Nanobody substitutions at the surface of a DUF5615 family PIN-like protein

The target, a DUF5615 family PIN-like protein from the Patescibacteria group, presents a site where aromatic and aliphatic side chains lie among lysines, arginines and histidines. A binder has to cover the greasy parts without stranding polar groups away from water. All structures and outcomes here are computed predictions, and none has been tested by experiment.

Target sequence, possibly one domain of the protein: MKFLFDENIGWRVVEFFKMQDYDIKSALDELRGESDKKILKIAYQEKRIIVTLDKDFCSFIFKDFIHCHGVILLRLSNESQENIINALKNVLENTGDELHGSFLVVNDDNVRIRKI

Starting nanobody sequence: DVQLVESGGGLVQAGGSLRVSCAASGRTSSLISMGWFRQAPGKEREFVAAILLLIDSTYYADSVKGRFTISRDSAKNTVYLQMNSLKPEDTAVYYCAAYSLGGDDTDPGGRGSAYWGQGTQVTVSS

Folding the sequences together gives this model.
Amino acid sequence: MKFLFDENIGWRVVEFFKMQDYDIKSALDELRGESDKKILKIAYQEKRIIVTLDKDFCSFIFKDFIHCHGVILLRLSNESQENIINALKNVLENTGDELHGSFLVVNDDNVRIRKI
Amino acid sequence: DVQLVESGGGLVQAGGSLRVSCAASGRTSSLISMGWFRQAPGKEREFVAAILLLIDSTYYADSVKGRFTISRDSAKNTVYLQMNSLKPEDTAVYYCAAYSLGGDDTDPGGRGSAYWGQGTQVTVSS
């Protein structure tokens, strides 16, 4: 399962999950200067699930009906890199194969999901 | 499949208010968002407002912020657009739209689907 982390996800989070053998493309590291729509197109072409903190980034998906393989939207009250790592670890361990074709919203206390 | 049924369009004086609604039926559990687009004669269809169904986050075009409010009734899979302080430039056909991430296994890459209503005319007279 492949992921694209948007530019708001810091390098420490990216490194942690790469060390866990996840296939991650980081917009911060690899796609600097690209438009949000271009980043979404690349994620679709490479079959990557999008991970983002930014609901406005997500708005391009439904304003322009951009194709995607899945979305994890993080809505955390504490956006420290450590808290993002912990939230993503929980989602990846507990949701597994359901991530593909799903739109997840991850809050402090719960995960909400819309599946294909 | 998803079917969208719109209601509430009409003629209204500038400064007035109008509420349009859109009821969704069918495979609504896969919908990510519902919202509204509009198209005036000779212009491209433009985004007006949307709601992200999982968390009720709302989004508006700059031209309607502060005047239009999108809301929904989750029990009925219905979204509403309350349009206040209407201007002649708001005159358009208003289309309900819904979006899902769903694709089938024969469509490589799992592409999503957009669903459209038939549109309802809103006319704002000066």
């Amino acid at each position: 399962m492949k992921f694209l982390f948007d530019e708001n996800i810091g390098w420490r989070v990216v490194e942690f999950f790469k060390m866990q053998d996840y296939d991650i493309k980081s917009a911060l590291d690899e796609l600097r200067g690209e438009s949000d729509k271009k980043i979404l197109k690349i994620a679709y072409q490479e079959k990557r699930i999008i991970v983002t903190l930014d609901k406005d980034f997500c708005s391009f998906i439904f304003k322009d009906f951009i194709h995607c393989h899945g979305v994890i939207l993080l809505r955390l009250s504490n956006e420290s890199q450590e808290n993002i790592i912990n939230a993503l670890k929980n989602v990846l361990e507990n949701t597994g194969d359901e991530l593909h074709g799903s739109f997840l919203v991850v809050n402090d206390d719960n995960v909400r999901i819309r599946k294909i | 499949d998803v079917q969208l049924v719109e209601s509430g369009g009409g003629l209204v004086q500038a400064g007035g208010s109008l509420r349009v609604s859109c009821a969704a039926s069918g495979r609504t559990s896969s919908l990510i968002s519902m919202g509204w687009f509009r198209q005036a004669p000779g212009k491209e269809r433009e985004f007006v407002a949307a709601i992200l169904l999982l968390i009720d986050s709302t989004y508006y075009a700059d031209s309607v912020k502060g005047r239009f409010t999108i809301s929904r009734d989750s029990a009925k899979n219905t979204v509403y657009l309350q349009m206040n302080s209407l201007k002649p430039e708001d005159t358009a056909v208003y289309y309900c739209a819904a979006y899902s991430l769903g694709g089938d296994d024969t469509d490589p890459g799992g592409r999503g689907s957009a669903y459209w209503g038939q549109g309802t005319q809103v006319t704002v007279s000066s």

Numbering runs sequentially along each chain. Substitutions are always in the binder, and three-letter residue names refer to the target unless marked otherwise. Each design is built on and compared with the working design, the best so far, which is initially the starting nanobody.

The first design changes serine 33 to alanine in CDR1 and arginine 111 to tyrosine in CDR3. The serine rests on Phe62 and the arginine on His67. The pair is computed to be neutral and is not kept. Alanine still meets Phe62, while tyrosine lies against His69, His100 and Gly101 and makes backbone hydrogen bonds with His67 and Cys68. These added contacts bring no evident gain.

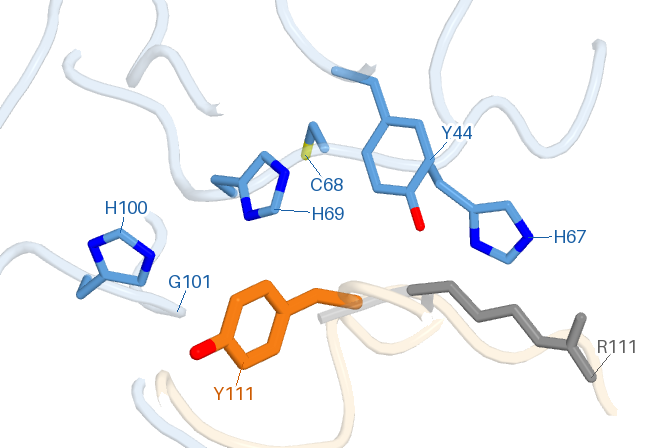
Arginine 111 to tyrosine near His67, Cys68, His69 and His100, with the old side chain gray, the new one orange and target residues blue. Throughout, dashed lines are the polar contacts of just the one model drawn; the discussion ignores those that don't recur across predictions.

In CDR2, leucine 53 to arginine is combined with tyrosine 59 to glutamate. The leucine grazes Arg114; the tyrosine contacts Ser59 and Phe62 and hydrogen bonds to the Lys55 backbone. This is expected to hurt greatly, and no reliable binding mode emerges. Lost aromatic packing or a positive charge near Arg114 could be responsible.

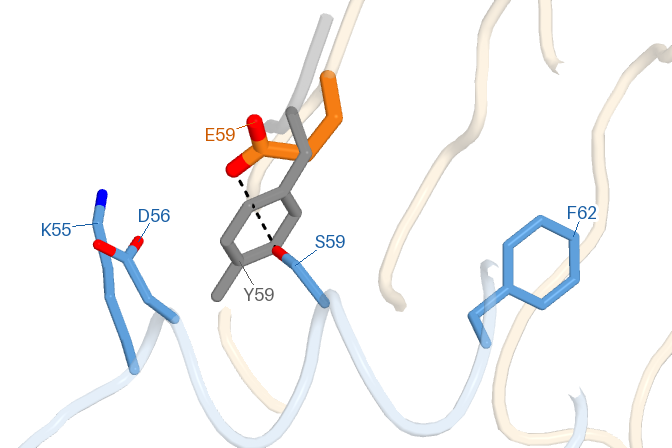
Tyrosine 59 to glutamate, with Lys55, Ser59 and Phe62.

Next come isoleucine 32 to aspartate and isoleucine 55 to glutamine. The former isoleucine sits against Phe103 and Arg114, the latter against Val105. The result is computed to be strongly unfavorable, with the binder's placement uncertain. Both substitutions put polar groups at hydrophobic contacts, a plausible cost that cannot be divided between them.

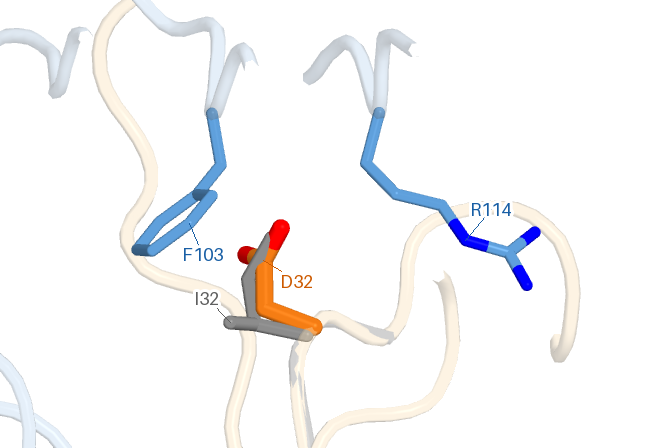
Isoleucine 32 to aspartate, overlaid on the earlier design's pose, with Phe103 and Arg114.

Leucine 54 to tyrosine is paired with arginine 111 to proline. The leucine nestles among Phe103, Val105, Arg112 and Arg114, its backbone hydrogen bonding to Arg112, and the arginine lies on His67. The combination is expected to hurt. The complex is too uncertain to show contacts, but tyrosine may be too large for this niche, or proline may distort CDR3.

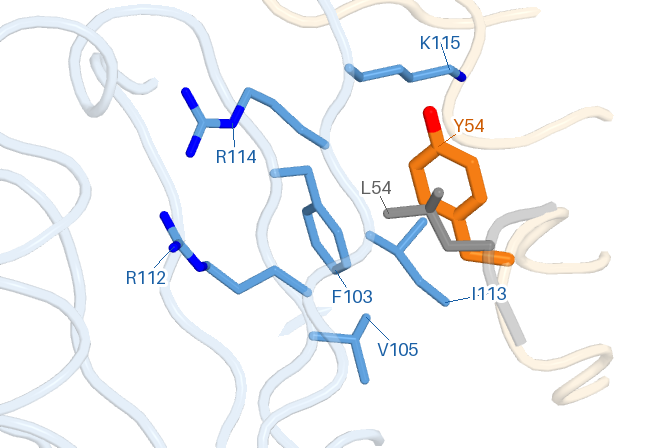
Leucine 54 to tyrosine, with Phe103, Val105, Arg112 and Arg114.

Within CDR3, one design carries leucine 101 to phenylalanine and glycine 102 to histidine. The leucine covers Cys68, Ser102 and Phe103, and the glycine just reaches Ile116. Little difference is predicted, so the working design stands. Phenylalanine extends to Gly70, Val71 and Gly101, and histidine leans on Ile116, while binder Tyr59 leaves Phe62. There seems to be room for bulk here, without clear reward.

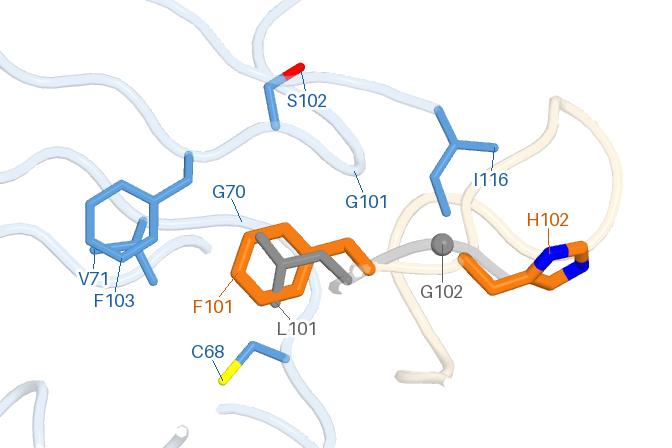
Leucine 101 to phenylalanine and glycine 102 to histidine, with Cys68, Val71, Phe103 and Ile116.

Leucine 31 to methionine accompanies arginine 111 to leucine. Position 31 hydrogen bonds to Arg114 through its backbone, and the arginine contacts His67. These are expected neither to help nor to hurt, and are set aside. Methionine preserves the backbone bond, and the new leucine meets Tyr44 and His67, suggesting that a charge at 111 is dispensable in this setting.

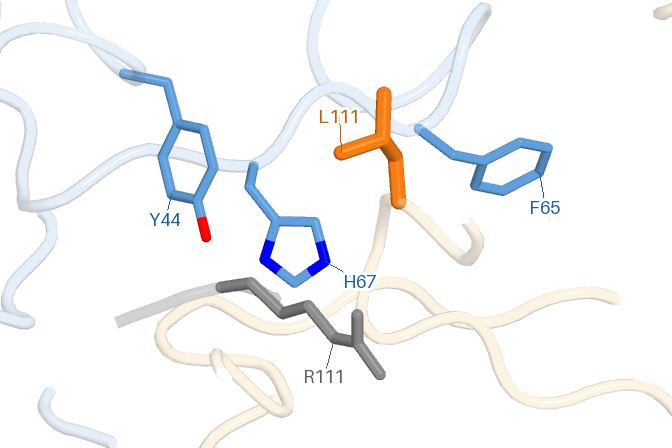
Arginine 111 to leucine, with the old binder overlaid on the new pose, beside Tyr44, Phe65 and His67.

Another design has isoleucine 32 to glutamine and leucine 53 to glutamate. The isoleucine contacts Phe103 and Arg114, which the leucine only brushes. The computed effect is unfavorable, and the binder finds no dependable position. Any attraction between glutamate and Arg114 may fail to offset the lost hydrophobic surface.

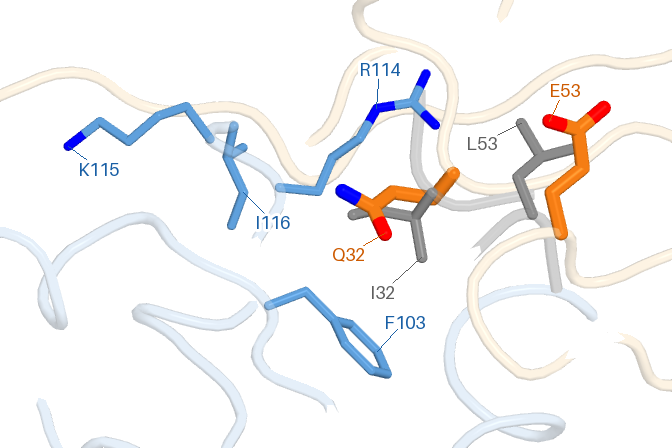
Isoleucine 32 to glutamine and leucine 53 to glutamate, with Phe103, Arg114 and Lys115.

Serine 33 to tyrosine is tried with alanine 98 to leucine. The serine touches Phe62, whereas the alanine, at the base of CDR3, has no stable target contact. This pair is expected to help and becomes the working design. Tyrosine spans Ser59, Ile61 and Phe62, and leucine lightly touches Phe62. Binder Phe37, Phe47 and Ala97 also close on Phe62, although binder Tyr59 gives up that ring and its Lys55 hydrogen bond, and binder Arg111 leaves His67. Fuller burial of Phe62 probably explains the pair's benefit.

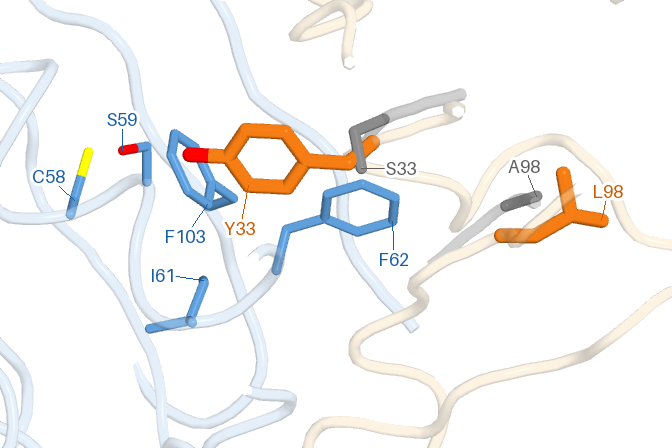
Serine 33 to tyrosine and alanine 98 to leucine, with Ser59, Ile61, Phe62 and Phe103.

On this background, isoleucine 32 to leucine joins glycine 112 to arginine. The isoleucine lies on Phe103 and Arg114, and the glycine backbone hydrogen bonds to His67. A large unfavorable effect is computed. Leucine retains only Phe103, arginine holds no lasting contact, and binder Ser29 loses its backbone bond to Arg114. New hydrogen bonds from binder Tyr33 and Tyr59 do not compensate. Side-chain shape at 32, glycine's flexibility at 112, or both may matter.

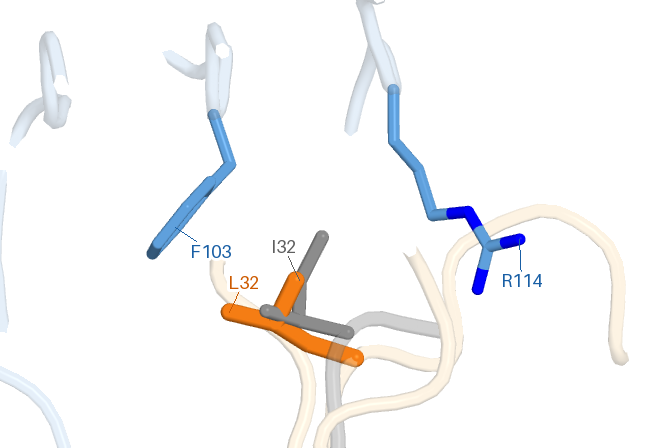
Isoleucine 32 to leucine, with Phe103 and Arg114.

Leucine 31 to alanine is then combined with tyrosine 33 to serine. The leucine backbone bonds to Arg114, and the tyrosine covers Ser59, Ile61 and Phe62. Together they are expected to hurt badly. Alanine keeps the backbone bond, but serine reaches only Phe62, from which binder Phe37, Phe47 and Ala97 withdraw as binder Leu52 moves in. This points to the missing tyrosine, though the alanine may contribute.

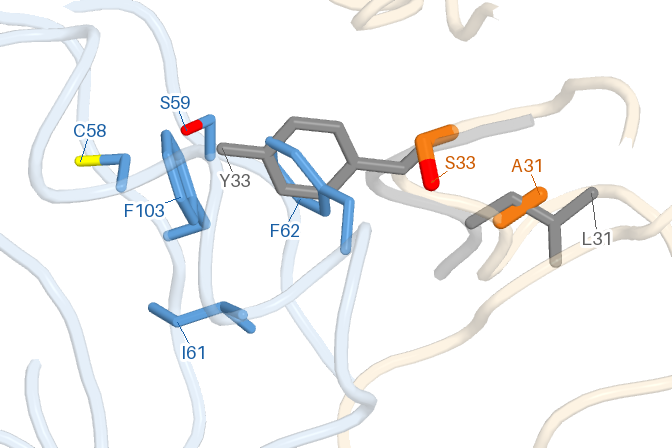
Tyrosine 33 to serine and leucine 31 to alanine, with Ser59, Ile61, Phe62 and Phe103.

Arginine 111 to isoleucine is made alone, at a point where the arginine rests on Tyr44. It is computed to be highly unfavorable, leaving the complex poorly defined. Since tyrosine and leucine were tolerated, albeit in pairs and on the earlier background, branching next to the backbone may suit this loop poorly.

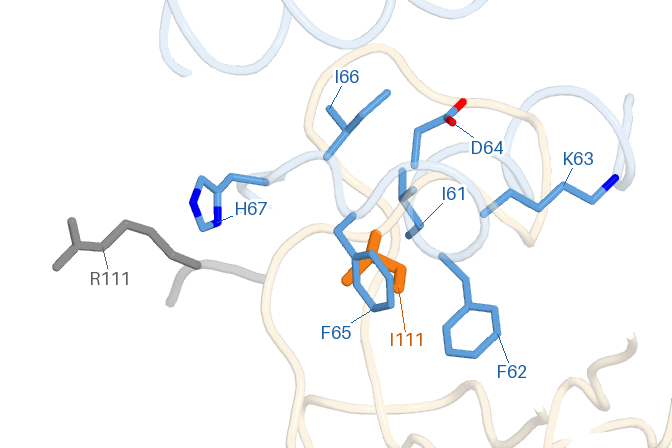
Arginine 111 to isoleucine, overlaid on the earlier design's pose, with Phe65, Ile66 and His67.

Tyrosine 59 to leucine replaces a ring that now contacts Lys55 and Ser59. The prediction is essentially unchanged, and the tyrosine stays. Leucine meets Ser59 and Lys63, and binder Ser57 gains a hydrogen bond to Lys55. A nonaromatic hydrophobic side chain apparently suffices against this helix.

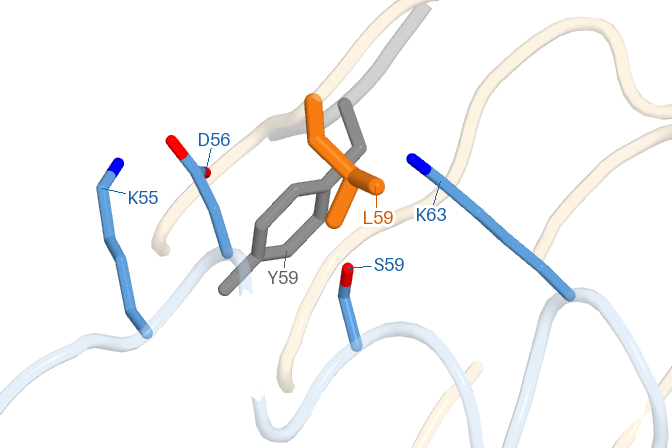
Tyrosine 59 to leucine, with Lys55, Ser59 and Lys63.

Tyrosine 59 to glutamine and arginine 111 to valine alter the residues lying on Lys55 and Ser59 and on Tyr44, respectively. The design is expected to hurt severely and yields no trustworthy arrangement. Valine branches as isoleucine does and could account for this, so glutamine's own effect is unresolved.

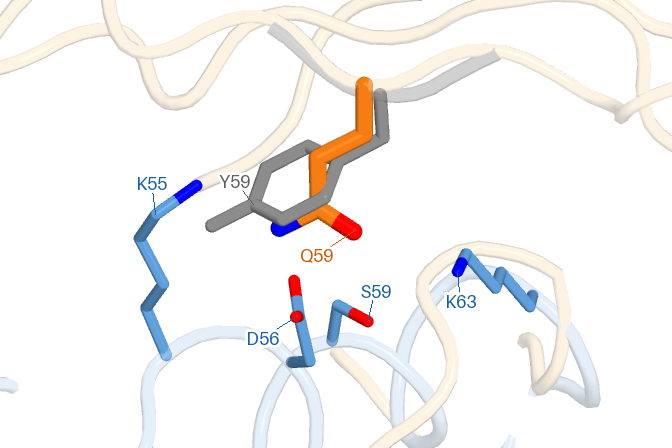
Tyrosine 59 to glutamine, overlaid on the earlier design's pose, with Lys55, Ser59 and Lys63.

Leucine 31 to phenylalanine comes with isoleucine 55 to arginine. The leucine has its backbone bond to Arg114, and the isoleucine now touches Arg75 as well as Val105. The outcome is computed to be very unfavorable, with no settled docking. Repulsion between the new arginine and Arg75 or Arg112 is plausible, although the phenylalanine cannot be excluded.

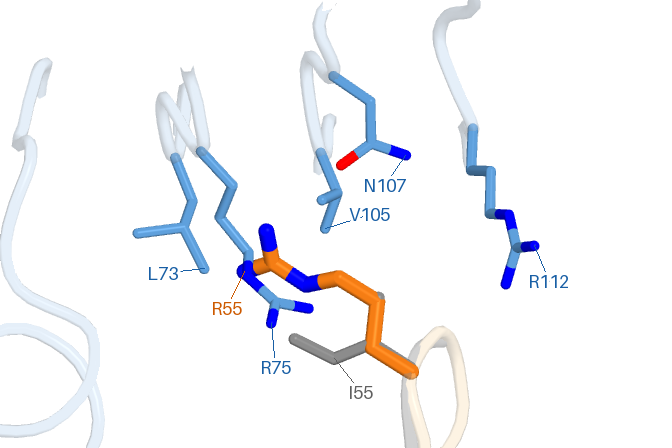
Isoleucine 55 to arginine, overlaid on the earlier design's pose, with Arg75, Val105 and Arg112.

Glycine 109 to threonine alters a CDR3 residue with no persistent target contact. It is expected to hurt. Yet threonine makes backbone hydrogen bonds to His69 and His100, and binder Tyr33 gains one to the Cys58 backbone. The contacts do not explain the loss; the loop may need glycine's conformational freedom.

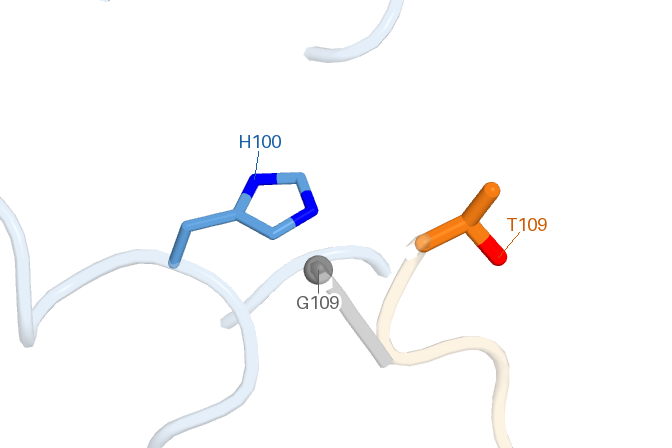
Glycine 109 to threonine, with His100.

Tyrosine 33 to alanine and isoleucine 55 to aspartate replace side chains lying on Ser59, Ile61 and Phe62 and on Arg75 and Val105, respectively. The computed result is heavily unfavorable, and the binder cannot be placed with confidence. As with serine at 33, uncovering Phe62 is a likely cause, and the aspartate cannot be judged separately.

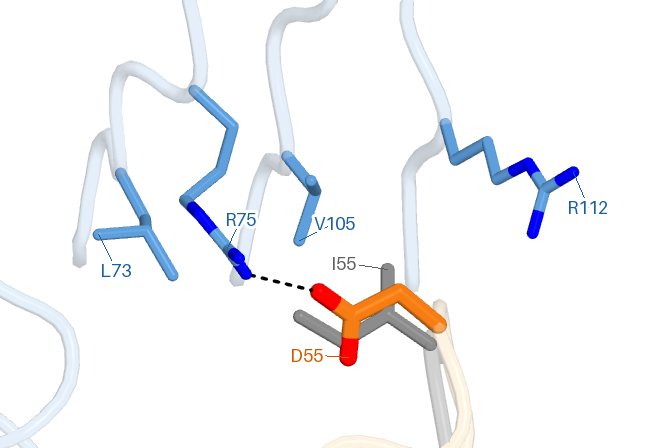
Isoleucine 55 to aspartate, with Leu73, Arg75, Val105 and Arg112.

Alanine 114 to glycine removes a CDR3 methyl group that sits on Phe65. This substitution is computed to be favorable and enters the working design. Glycine only skims Phe65 and nothing new forms, so contacts offer no explanation. Relief of crowding or backbone strain is possible.

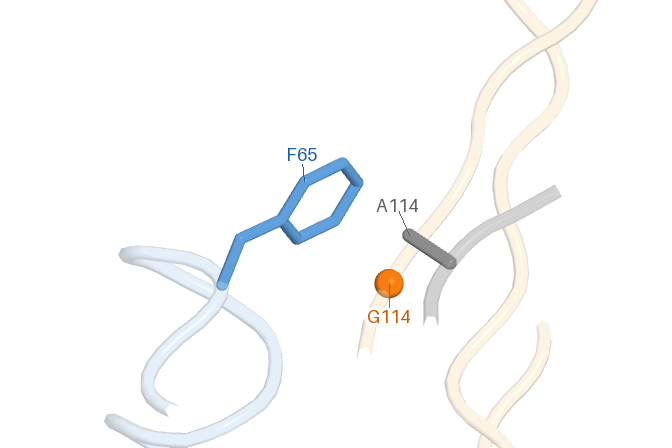
Alanine 114 to glycine, with Phe65.

Isoleucine 55 to aspartate is also tried with aspartate 105 to serine. The isoleucine contacts Arg75 and Val105, and the old aspartate, in CDR3, grazes Tyr44 and His69. The pair is expected to help and is carried forward. The new aspartate forms a salt bridge with Arg75 while still touching Val105, and serine makes no steady contact. Binder Tyr33 reaches Phe103, though binder Arg72 comes close to the like-charged Arg114. The salt bridge is a likely contributor, but neither substitution is isolated. The earlier loss with aspartate 55 thus probably owes more to removing binder Tyr33.

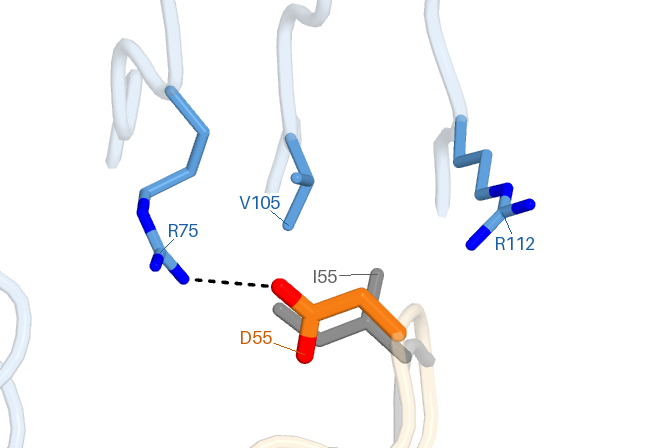
Isoleucine 55 to aspartate, with Arg75, Val105 and Arg112.

This last design is the best overall, predicted to be far better than the start and to have a confidently modelled interface. It carries serine 33 to tyrosine, isoleucine 55 to aspartate, alanine 98 to leucine, aspartate 105 to serine and alanine 114 to glycine.

Final sequence: DVQLVESGGGLVQAGGSLRVSCAASGRTSSLIYMGWFRQAPGKEREFVAAILLLDDSTYYADSVKGRFTISRDSAKNTVYLQMNSLKPEDTAVYYCALYSLGGDSTDPGGRGSGYWGQGTQVTVSS

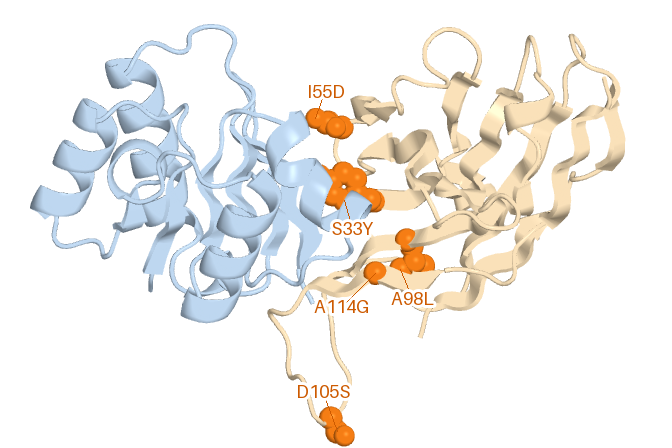
The whole final complex, with the target pale blue, the binder pale orange and side chains that differ from the start as orange spheres.

For this target, the predictions favor hydrophobic cover over Phe62, Phe65 and Phe103. Binder Tyr33, introduced with leucine at 98, joins binder Phe37, Phe47, Ala97 and Tyr99 around Phe62, while binder Trp116 lies on Phe65. Binder Ile32, Leu52, Leu54 and Leu101 cover Phe103. Backbone hydrogen bonds from binder positions 31, 54 and 112 hold Arg114, Arg112 and His67, respectively. The favored design also places aspartate at 55, facing Arg75, and glycine at 109, 112 and 114, with tyrosine or leucine acceptable at 59.

The predictions argue against threonine at binder position 109 and isoleucine, probably also valine, at 111. On evidence from paired substitutions only, they also discourage replacing binder Ile32, Leu54 or Gly112, shrinking binder Tyr33, and placing arginine at 55 or glutamate or glutamine at 59. Extra contacts alone do not reliably improve predicted binding.